# Antibody variants against a Bacteroides sorting-domain protein

The site posed a mixed chemical problem. A binder had to cover a largely nonpolar patch of β-strands while also accommodating a positively charged loop and polar side chains, groups that are costly to bury without hydrogen-bond partners. The target was a Por secretion system C-terminal sorting domain-containing protein from Bacteroides, possibly a single domain of it, and the binder was an antibody Fv.

Target sequence: MEEHKSVTVKVDKAAGKIYVDGVLPNATLCLYHIRGKVVEVKQTQEESASFDLPCAGEYVLVVTHALSAPVVKQLVIE

Starting Fv: VH: QVQLVQSGAEVKKPGASVKVSCKAFGYTFTDNDIHWVRQAPGQGLEWVGWIIIKLGVARYAQKFQGRVTMTRDTSISTAYMELSRLRSDDTAVYYCARQSDDLEGAFDSWGQGTMVTVSS VL: DIQMTQSPSSVSASVGDRVTIACQASQYIDKYLNWYQQRPGKAPQLLIYKASSLHSGVPSRFSGSGSGTDFTLTINSLQPEDFATYYCQQLGQLSYTFGGGTKLEIK

Modelled complex:
């Protein structure tokens, strides 16, 4: 059973990006605003993905994959 | 017409667990998220947590972390909240509420509430 | 967590009066504040979302204003059905916290 590896999230305001590393290939990443709106859903064939930086606010990133438990990260964008 | 119907009142002893259900009608259950809010007798409203229905993923208020679990069964359009290691100050009415997608996340429909009484 | 301070905790008023209820957030929440009405023995019902937008079916005697940290619910020309408890709720940050409530009683 593969667990684990650590999904990490980095907000780079200068680049205007959110970088996500440590995901399994073919993972689905869903970026949700805490008020119930989906910002973006994407699937990656890599071990990483990125999102354009959304407006200031609080978000939840959900990473799902058939072979792992969902990973949930809270993010604050200032 | 949107409706949320909750399970009936529960009486529990300290240390037990309770599982409250919330069945949704009148909309596509996976289109909106469900929040749980409680109200102790004579007191105000307290947010307990949130479940993203489409994904089955939940977040909880810090005070409940480790004691609450929120789940759902999409085949019967029903959300659940389970609270464990009950104590007398968990006595409250527990509400489920639907989070709107077009009213900036406001809770636009509420269940009728489930009274949970914890007494020795 | 963001703390919501609601004042007053209770108000006595007569039918026809104008009542103002205040809600203050401990941190900036822009306009992401809701107002709910709760009649005795009933679930809360949404009145106002995003500080000032009336929910469908809410009478025009209700209005909301404010942004940032200071918010106001105003009820003009109170009616008998308005005697209830009112709660503000912030949606700027999880956990979604509520104010302590304002009970509006008949004088």
């Amino acid at each position: 059973m593969e667990e684990h590896k650590s999904v990490t999230v980095k907000v780079d305001k200068a680049a205007g990006k959110i970088y996500v590393d440590g995901v399994l290939p073919n993972a689905t990443l869903c970026l949700y605003h805490i008020r119930g709106k989906v910002v973006e859903v994407k699937q990656t064939q890599e071990e990483s993905a990125s999102f354009d930086l959304p407006c200031a606010g609080e978000y939840v990133l959900v990473v799902t994959h058939a072979l792992s438990a969902p990973v949930v990260k809270q993010l604050v964008i200032e | 017409q949107v409706q949320l119907v909750q399970s009936g009142a529960e009486v529990k002893k300290p240390g037990a667990s309770v599982k409250v259900s919330c069945k949704a009608f009148g909309y596509t259950f996976t289109d909106n998220d469900i929040h749980w809010v409680r109200q102790a007798p004579g007191q105000g409203l307290e947010w307990v947590g949130w479940i993203i229905i489409k994904l089955g993923v939940a977040r909880y208020a810090q005070k409940f972390q480790g004691r609450v679990t929120m789940t759902r069964d999409t085949s019967i359009s029903t959300a659940y909240m389970e609270l464990s290691r009950l104590r007398s100050d968990d006595t409250a009415v527990y509400y489920c509420a639907r989070q709107s997608d077009d009213l900036e996340g406001a809770f636009d429909s509420w269940g009728q509430g489930t009274m949970v009484t914890v007494s020795s | 967590d963001i703390q919501m301070t609601q004042s007053p905790s209770s108000v006595s008023a007569s039918v026809g009066d104008r009542v103002t209820i205040a809600c203050q957030a401990s941190q900036y929440i822009d306009k992401y504040l809701n107002w709910y009405q709760q009649r005795p023995g009933k679930a809360p019902q949404l009145l106002i979302y995003k500080a000032s937008s009336l929910h469908s079916g809410v009478p025009s005697r209700f209005s909301g204003s404010g942004s940032g940290t200071d918010f106001t619910l105003t009820i003009n020309s109170l009616q008998p059905e308005d005697f209830a408890t009112y709660y503000c709720q912030q949606l700027g940050q999880l956990s979604y916290t509520f104010g302590g409530g304002t009970k509006l009683e008949i004088k």

All structures and all shifts in binding were computed, and none was checked by experiment. Residues were numbered sequentially along each chain, not by an antibody scheme.

In the starting model, heavy-chain CDR-H2 covered target Cys30, Tyr32, Val60, Val62, Pro70, Val72 and Gln74. Light-chain CDR-L1 and CDR-L3 met the target loop at Ile34 and Arg35, and CDR-L3 also reached target Glu58. Each round was built on and compared with the reference, the best design up to that point.

## Round 1

Heavy-chain p.Glu104Tyr with light-chain p.Gly92His was predicted to be severely damaging. Both original residues had only grazed target Arg35, with the glycine also close to Ile34 and Glu58. The variant could not be placed reliably on the target. The added rings may have crowded the loop, but neither could be blamed individually. The starting design remained the reference.

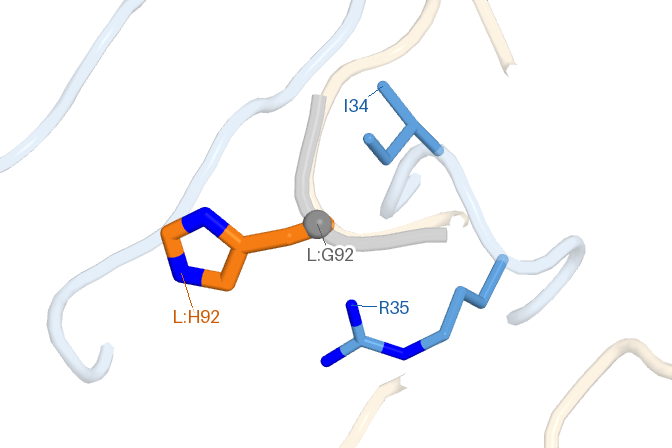
Light-chain p.Gly92His is overlaid on the earlier design's pose, with the old residue in gray, the new in orange, and target Ile34 and Arg35 in blue. Throughout, dashed lines are the polar contacts of just the one model drawn; the discussion ignores those that don't recur across predictions.

## Round 2

Heavy-chain p.Asp101Lys with light-chain p.Gly92Ala gave a large predicted gain, and both were carried forward. The aspartate had hydrogen-bonded through its backbone to target Lys37, whereas the new lysine merely brushed Gly36 and Lys37. The alanine, like the glycine, stayed at the fringe of target Ile34, Arg35 and Glu58. These contacts did not explain the gain, and the credit could not be divided.

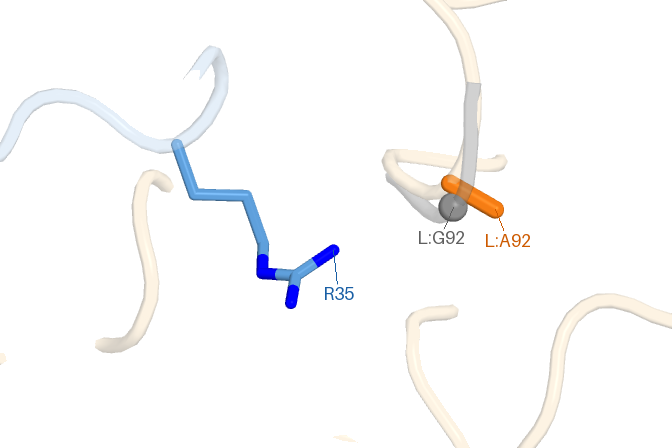
Light-chain p.Gly92Ala is shown beside target Arg35.

## Round 3

Light-chain p.Leu91Asn was predicted to be tolerated, with no clear change, and was not adopted. Either residue at this CDR-L3 position lay against target Arg35 and hydrogen-bonded to it through the backbone. Elsewhere, target Tyr32 gained contact with heavy-chain Leu55 but lost its hydrogen bond to heavy-chain Asp33 and its contact with heavy-chain Trp50.

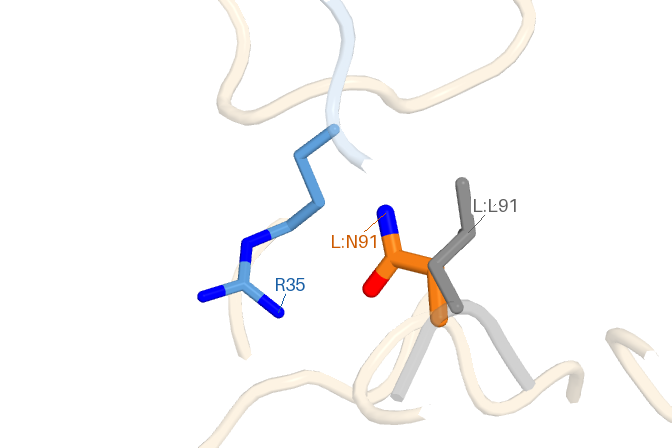
Light-chain p.Leu91Asn is shown with target Arg35.

## Round 4

With heavy-chain p.Ile53Val, predicted binding was essentially unchanged, and the reference stood. Neither side chain made lasting contact with the target, so trimming a carbon from this part of CDR-H2 probably removed nothing the interface used.

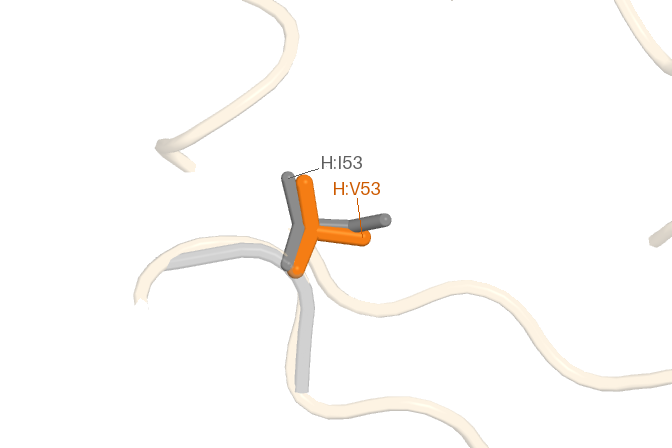
Heavy-chain p.Ile53Val is shown with no target residue near enough to draw.

## Round 5

Heavy-chain p.Trp50Ile was expected to hurt greatly and was dropped. In the reference, this CDR-H2 tryptophan rested against target Tyr32, while the variant yielded no dependable bound structure. Isoleucine is also hydrophobic, which suggested that the broad, flat indole supplied a fit that a smaller branched chain could not.

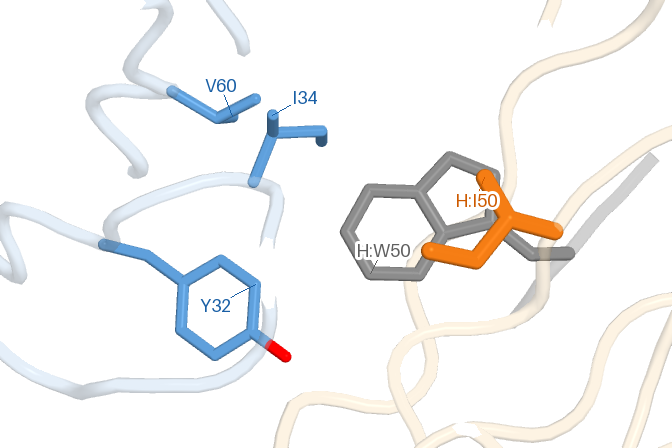
Heavy-chain p.Trp50Ile is shown among target Tyr32, Ile34 and Val60.

## Round 6

The variant carrying light-chain p.Leu91Phe was expected to be a much weaker binder and was set aside. Phenylalanine kept leucine's packing and backbone hydrogen bond with target Arg35, but light-chain Tyr96 lost its packing against target Ile34. The larger, rigid side chain may have disturbed its neighbours in CDR-L3.

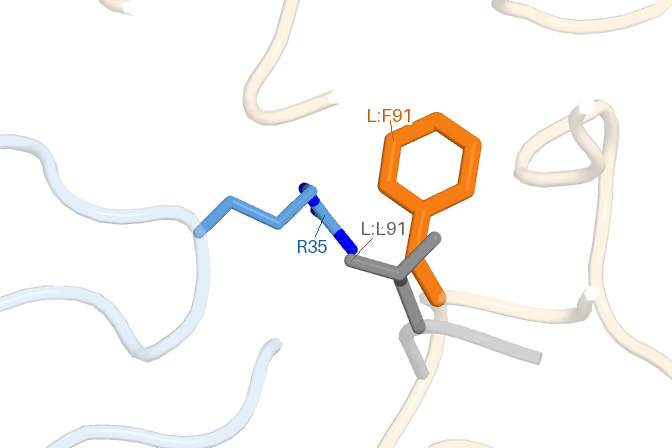
Light-chain p.Leu91Phe is shown next to target Arg35.

## Round 7

Light-chain p.Tyr96Arg was predicted to be advantageous and entered the reference. Like tyrosine, arginine at this CDR-L3 position lay against target Ile34 and hydrogen-bonded to its backbone.

The differences appeared elsewhere. Heavy-chain Gln99 gained a hydrogen bond to the backbone of target Arg35, and light-chain Gln93 came against target Glu58. Heavy-chain Arg59 exchanged its hydrogen bond to target Gln74 for one to the Val72 backbone. A long, flexible donor at light-chain position 96 may have let the surrounding loops settle more closely.

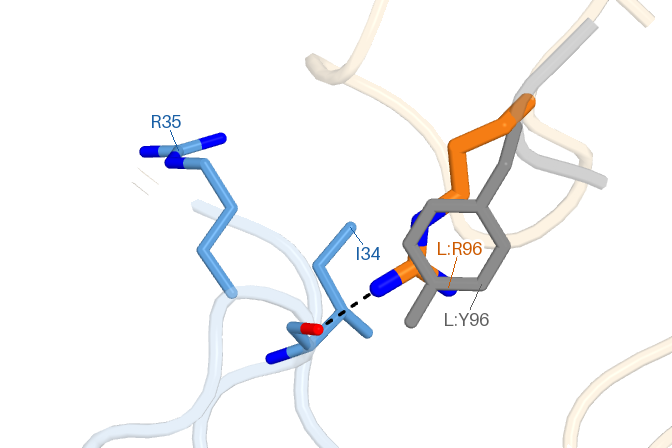
Light-chain p.Tyr96Arg is shown with target Ile34 and Arg35.

## Round 8

After light-chain p.Leu94Tyr, the modelled interface deteriorated sharply, so leucine stayed. Both CDR-L3 residues touched target Gln74 and made a backbone hydrogen bond to Glu58. However, heavy-chain Trp50 parted from target Tyr32, and heavy-chain Arg59 lost its bond to the target Val72 backbone. The ring may have shifted how the whole Fv sat.

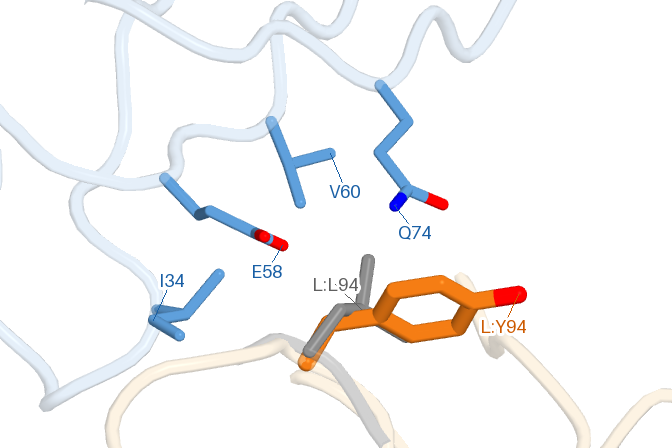
Light-chain p.Leu94Tyr is shown amid target Ile34, Glu58, Val60 and Gln74.

## Round 9

Light-chain p.Leu94Trp produced a large predicted loss and was discarded. Tryptophan preserved leucine's contacts with target Glu58 and Gln74 and even added a hydrogen bond to the latter. Yet target Ile34 lost both its backbone bond to heavy-chain Gln99 and its packing with light-chain Arg96. Together with the tyrosine result, this suggested that aromatic bulk here came at the expense of contacts elsewhere.

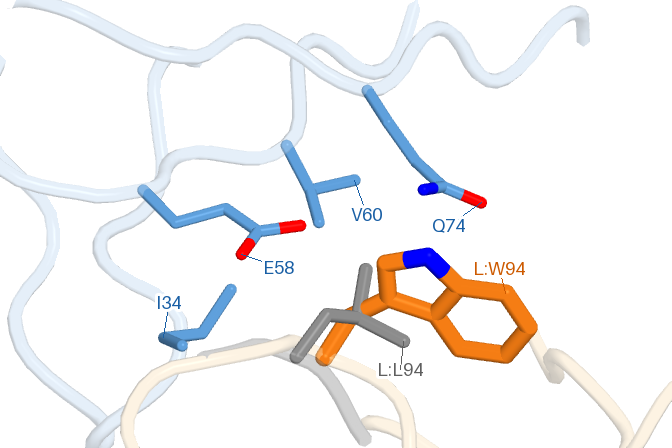
Light-chain p.Leu94Trp is shown amid target Ile34, Glu58, Val60 and Gln74.

## Round 10

Heavy-chain p.Arg59Tyr with light-chain p.Arg96Lys was expected to hurt severely, and neither was kept. The arginines had lain against target Val72 and Ile34, respectively, each hydrogen-bonding to its partner's backbone. No trustworthy complex emerged for the variant. The reach and bonding geometry of guanidinium may have mattered at either position or both.

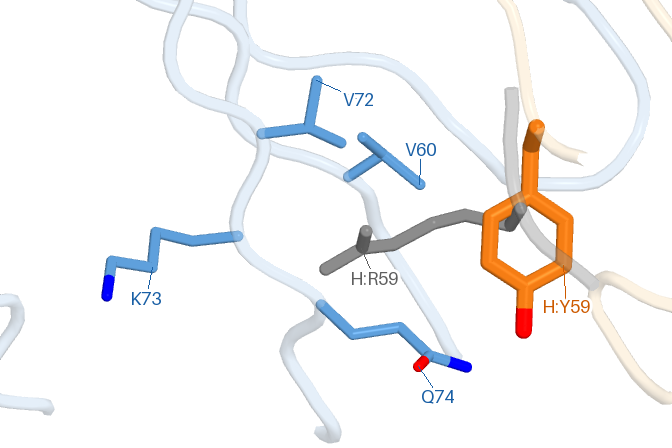
Heavy-chain p.Arg59Tyr is shown with target Val60, Val72, Lys73 and Gln74.

## Round 11

Combining heavy-chain p.Ile52Asn and p.Arg59Ser was predicted to be highly damaging, leaving the reference unchanged. The isoleucine had leaned on target Tyr32, and the arginine had touched Val72 and bonded to its backbone. The variant's placement was too uncertain to assign contacts. Small polar side chains plausibly left this nonpolar surface poorly covered, although their effects were not separated.

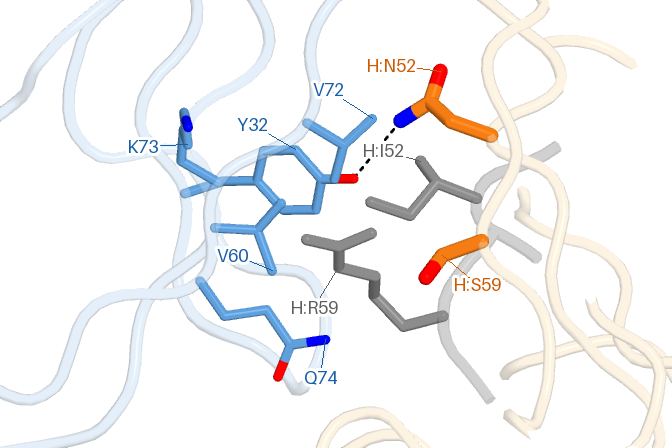
Heavy-chain p.Arg59Ser and p.Ile52Asn are shown with target Tyr32, Val60, Val72, Lys73 and Gln74.

## Round 12

Light-chain p.Ala92Arg was expected neither to help nor to hurt appreciably, and alanine was retained. Both residues only skimmed target Ile34, Arg35 and Glu58, and no salt bridge to the glutamate appeared. The long side chain probably found room in solvent at the rim of the interface.

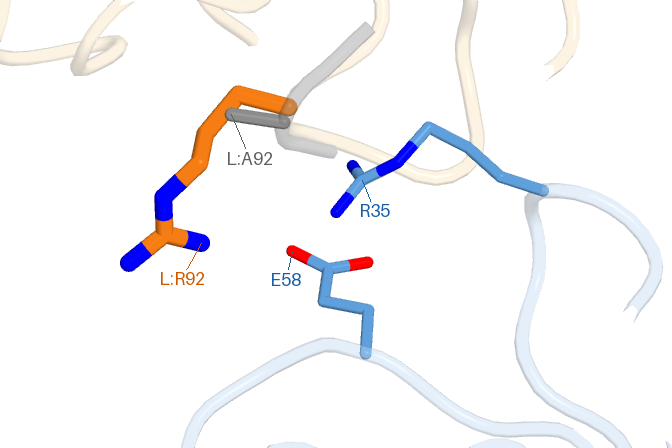
Light-chain p.Ala92Arg is shown near target Arg35 and Glu58.

## Round 13

Light-chain p.Leu91Asn, made on the current reference, gave a predicted gain and was carried forward. Asparagine kept the same packing and backbone hydrogen bond with target Arg35, so its own contacts did not explain the improvement.

The same substitution had been neutral in round 3, when light-chain position 96 held tyrosine instead of arginine. This time no contacts around target Tyr32 were lost. Its value therefore seemed to depend on its neighbour in CDR-L3.

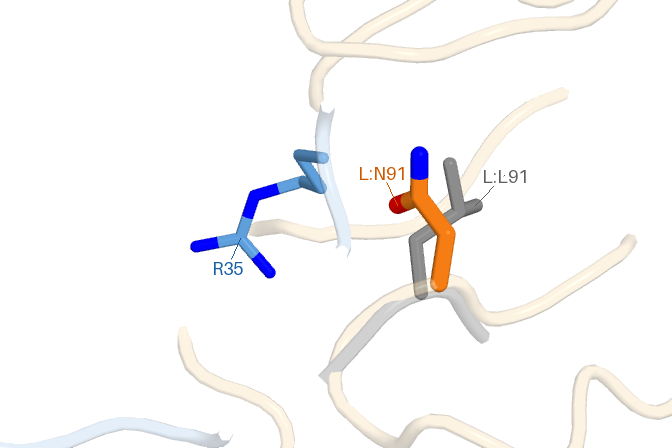
Light-chain p.Leu91Asn is shown beside target Arg35.

## Round 14

With heavy-chain p.Val57Phe, the modelled interface deteriorated greatly, and valine was kept. This CDR-H2 valine had nestled against target Val62 and Val72, whereas phenylalanine met Val60 and Val72. The ring apparently could not occupy the same niche, suggesting that shape mattered more here than added hydrophobic surface.

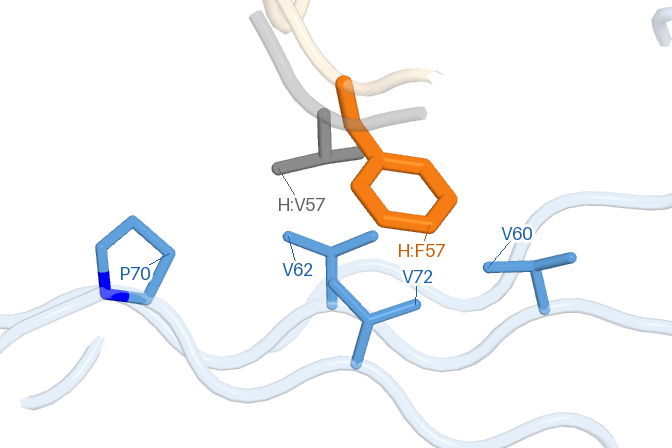
Heavy-chain p.Val57Phe is shown among target Val60, Val62, Pro70 and Val72.

## Round 15

Heavy-chain p.Gln99Glu with light-chain p.Asn91Ser was expected to make a far weaker binder and was not adopted. The CDR-H3 glutamine had hydrogen-bonded to the backbone of target Ile34 and Arg35. Glutamate still touched Arg35 but bonded to the Gly36 backbone instead. Serine kept asparagine's backbone bond to Arg35 without the packing. Light-chain Gln93 and Arg96 also lost their packing with target Glu58 and Ile34, respectively.

Unlike an amide, a carboxylate cannot donate hydrogen bonds to backbone carbonyls. That offered one explanation, but the shorter serine could also have contributed.

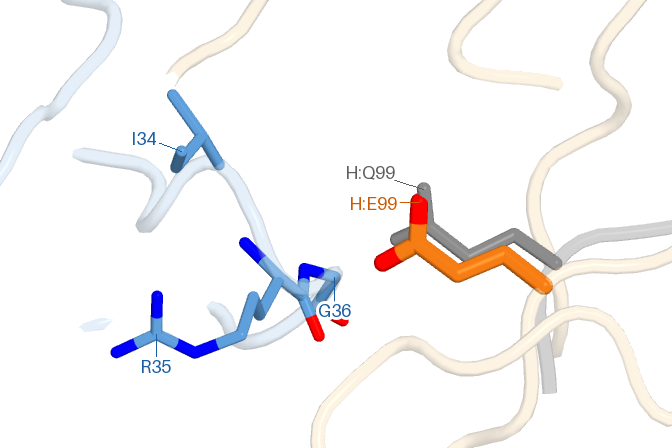
Heavy-chain p.Gln99Glu is shown with target Ile34, Arg35 and Gly36.

## Round 16

Heavy-chain p.Arg59Leu together with heavy-chain p.Gly105Leu brought a large predicted loss, and the reference held. The arginine had rested on target Val72, and the CDR-H3 glycine had lain just within reach of Arg35. No reliable binding arrangement was found for the variant. Lost reach at the first position or crowding at the second could have been responsible.

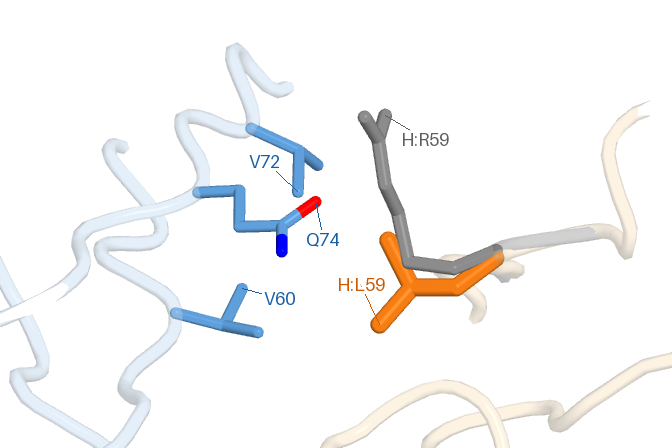
Heavy-chain p.Arg59Leu is overlaid on the earlier design's pose, with target Val60, Val72 and Gln74.

## Round 17

Light-chain p.Arg96Val was predicted to be damaging and was not kept. Arginine had touched target Ile34 and bonded to its backbone, while valine made no persistent target contact. Packing was also lost between heavy-chain Trp50 and target Ile34, light-chain Asn91 and target Arg35, and light-chain Gln93 and target Glu58, although heavy-chain Arg59 regained its bond to target Gln74. Valine, short and without a side-chain donor, probably could not hold the target loop as tyrosine and arginine had.

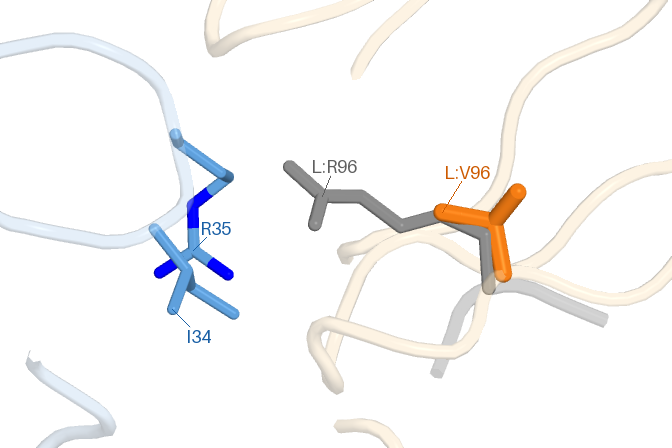
Light-chain p.Arg96Val is shown with target Ile34 and Arg35.

## The resulting design

The best design overall was the reference from round 13, carrying heavy-chain p.Asp101Lys and light-chain p.Leu91Asn, p.Gly92Ala and p.Tyr96Arg. It was expected to be a much stronger binder than the start, and its interface was modelled with confidence.

Final Fv: VH: QVQLVQSGAEVKKPGASVKVSCKAFGYTFTDNDIHWVRQAPGQGLEWVGWIIIKLGVARYAQKFQGRVTMTRDTSISTAYMELSRLRSDDTAVYYCARQSKDLEGAFDSWGQGTMVTVSS VL: DIQMTQSPSSVSASVGDRVTIACQASQYIDKYLNWYQQRPGKAPQLLIYKASSLHSGVPSRFSGSGSGTDFTLTINSLQPEDFATYYCQQNAQLSRTFGGGTKLEIK

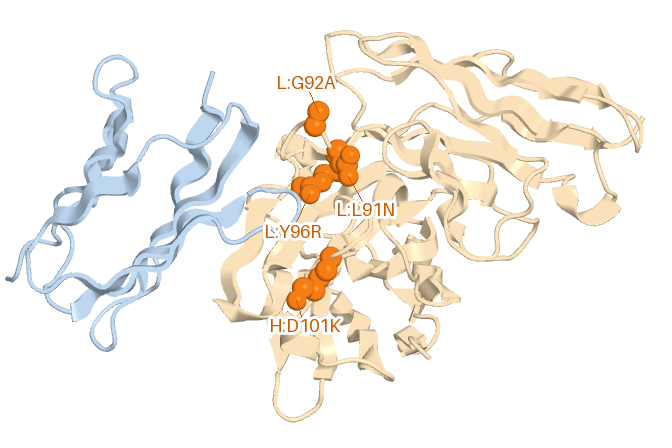
The whole final complex is shown with the target in pale blue, the binder in pale orange, and side chains that differ from the start as orange spheres.

## What the predictions favored

Over the target's strands, the predictions favored closely fitted hydrophobic side chains. The indole of heavy-chain Trp50 spanned target Tyr32, Val60 and the adjoining Ile34, and compact heavy-chain Val57 met target Val62 and Val72. Heavy-chain Ile52, Leu55 and Arg59 completed the cover, while heavy-chain Asp33 hydrogen-bonded to target Tyr32. Every variant lacking heavy-chain Arg59 fared far worse, but each carried a second substitution.

At the target's Ile34–Arg35 loop, they favored hydrogen-bond donors long enough to reach its backbone: light-chain Arg96 and, on less direct evidence, heavy-chain Gln99. Light-chain Tyr32 and Asn91 held target Arg35, with the asparagine preferred over leucine only alongside light-chain Arg96. Near target Glu58 and Gln74, light-chain position 94 did best with aliphatic leucine. Heavy-chain Lys101 and light-chain Ala92 were favored as a pair, for reasons the contacts left open.

The predictions argued against aromatic rings at heavy-chain position 57 and light-chain positions 91 and 94, and against small branched residues at heavy-chain position 50 and light-chain position 96. A larger side chain or an extra local hydrogen bond brought no predicted benefit when it cost existing contacts around target Tyr32 and Ile34.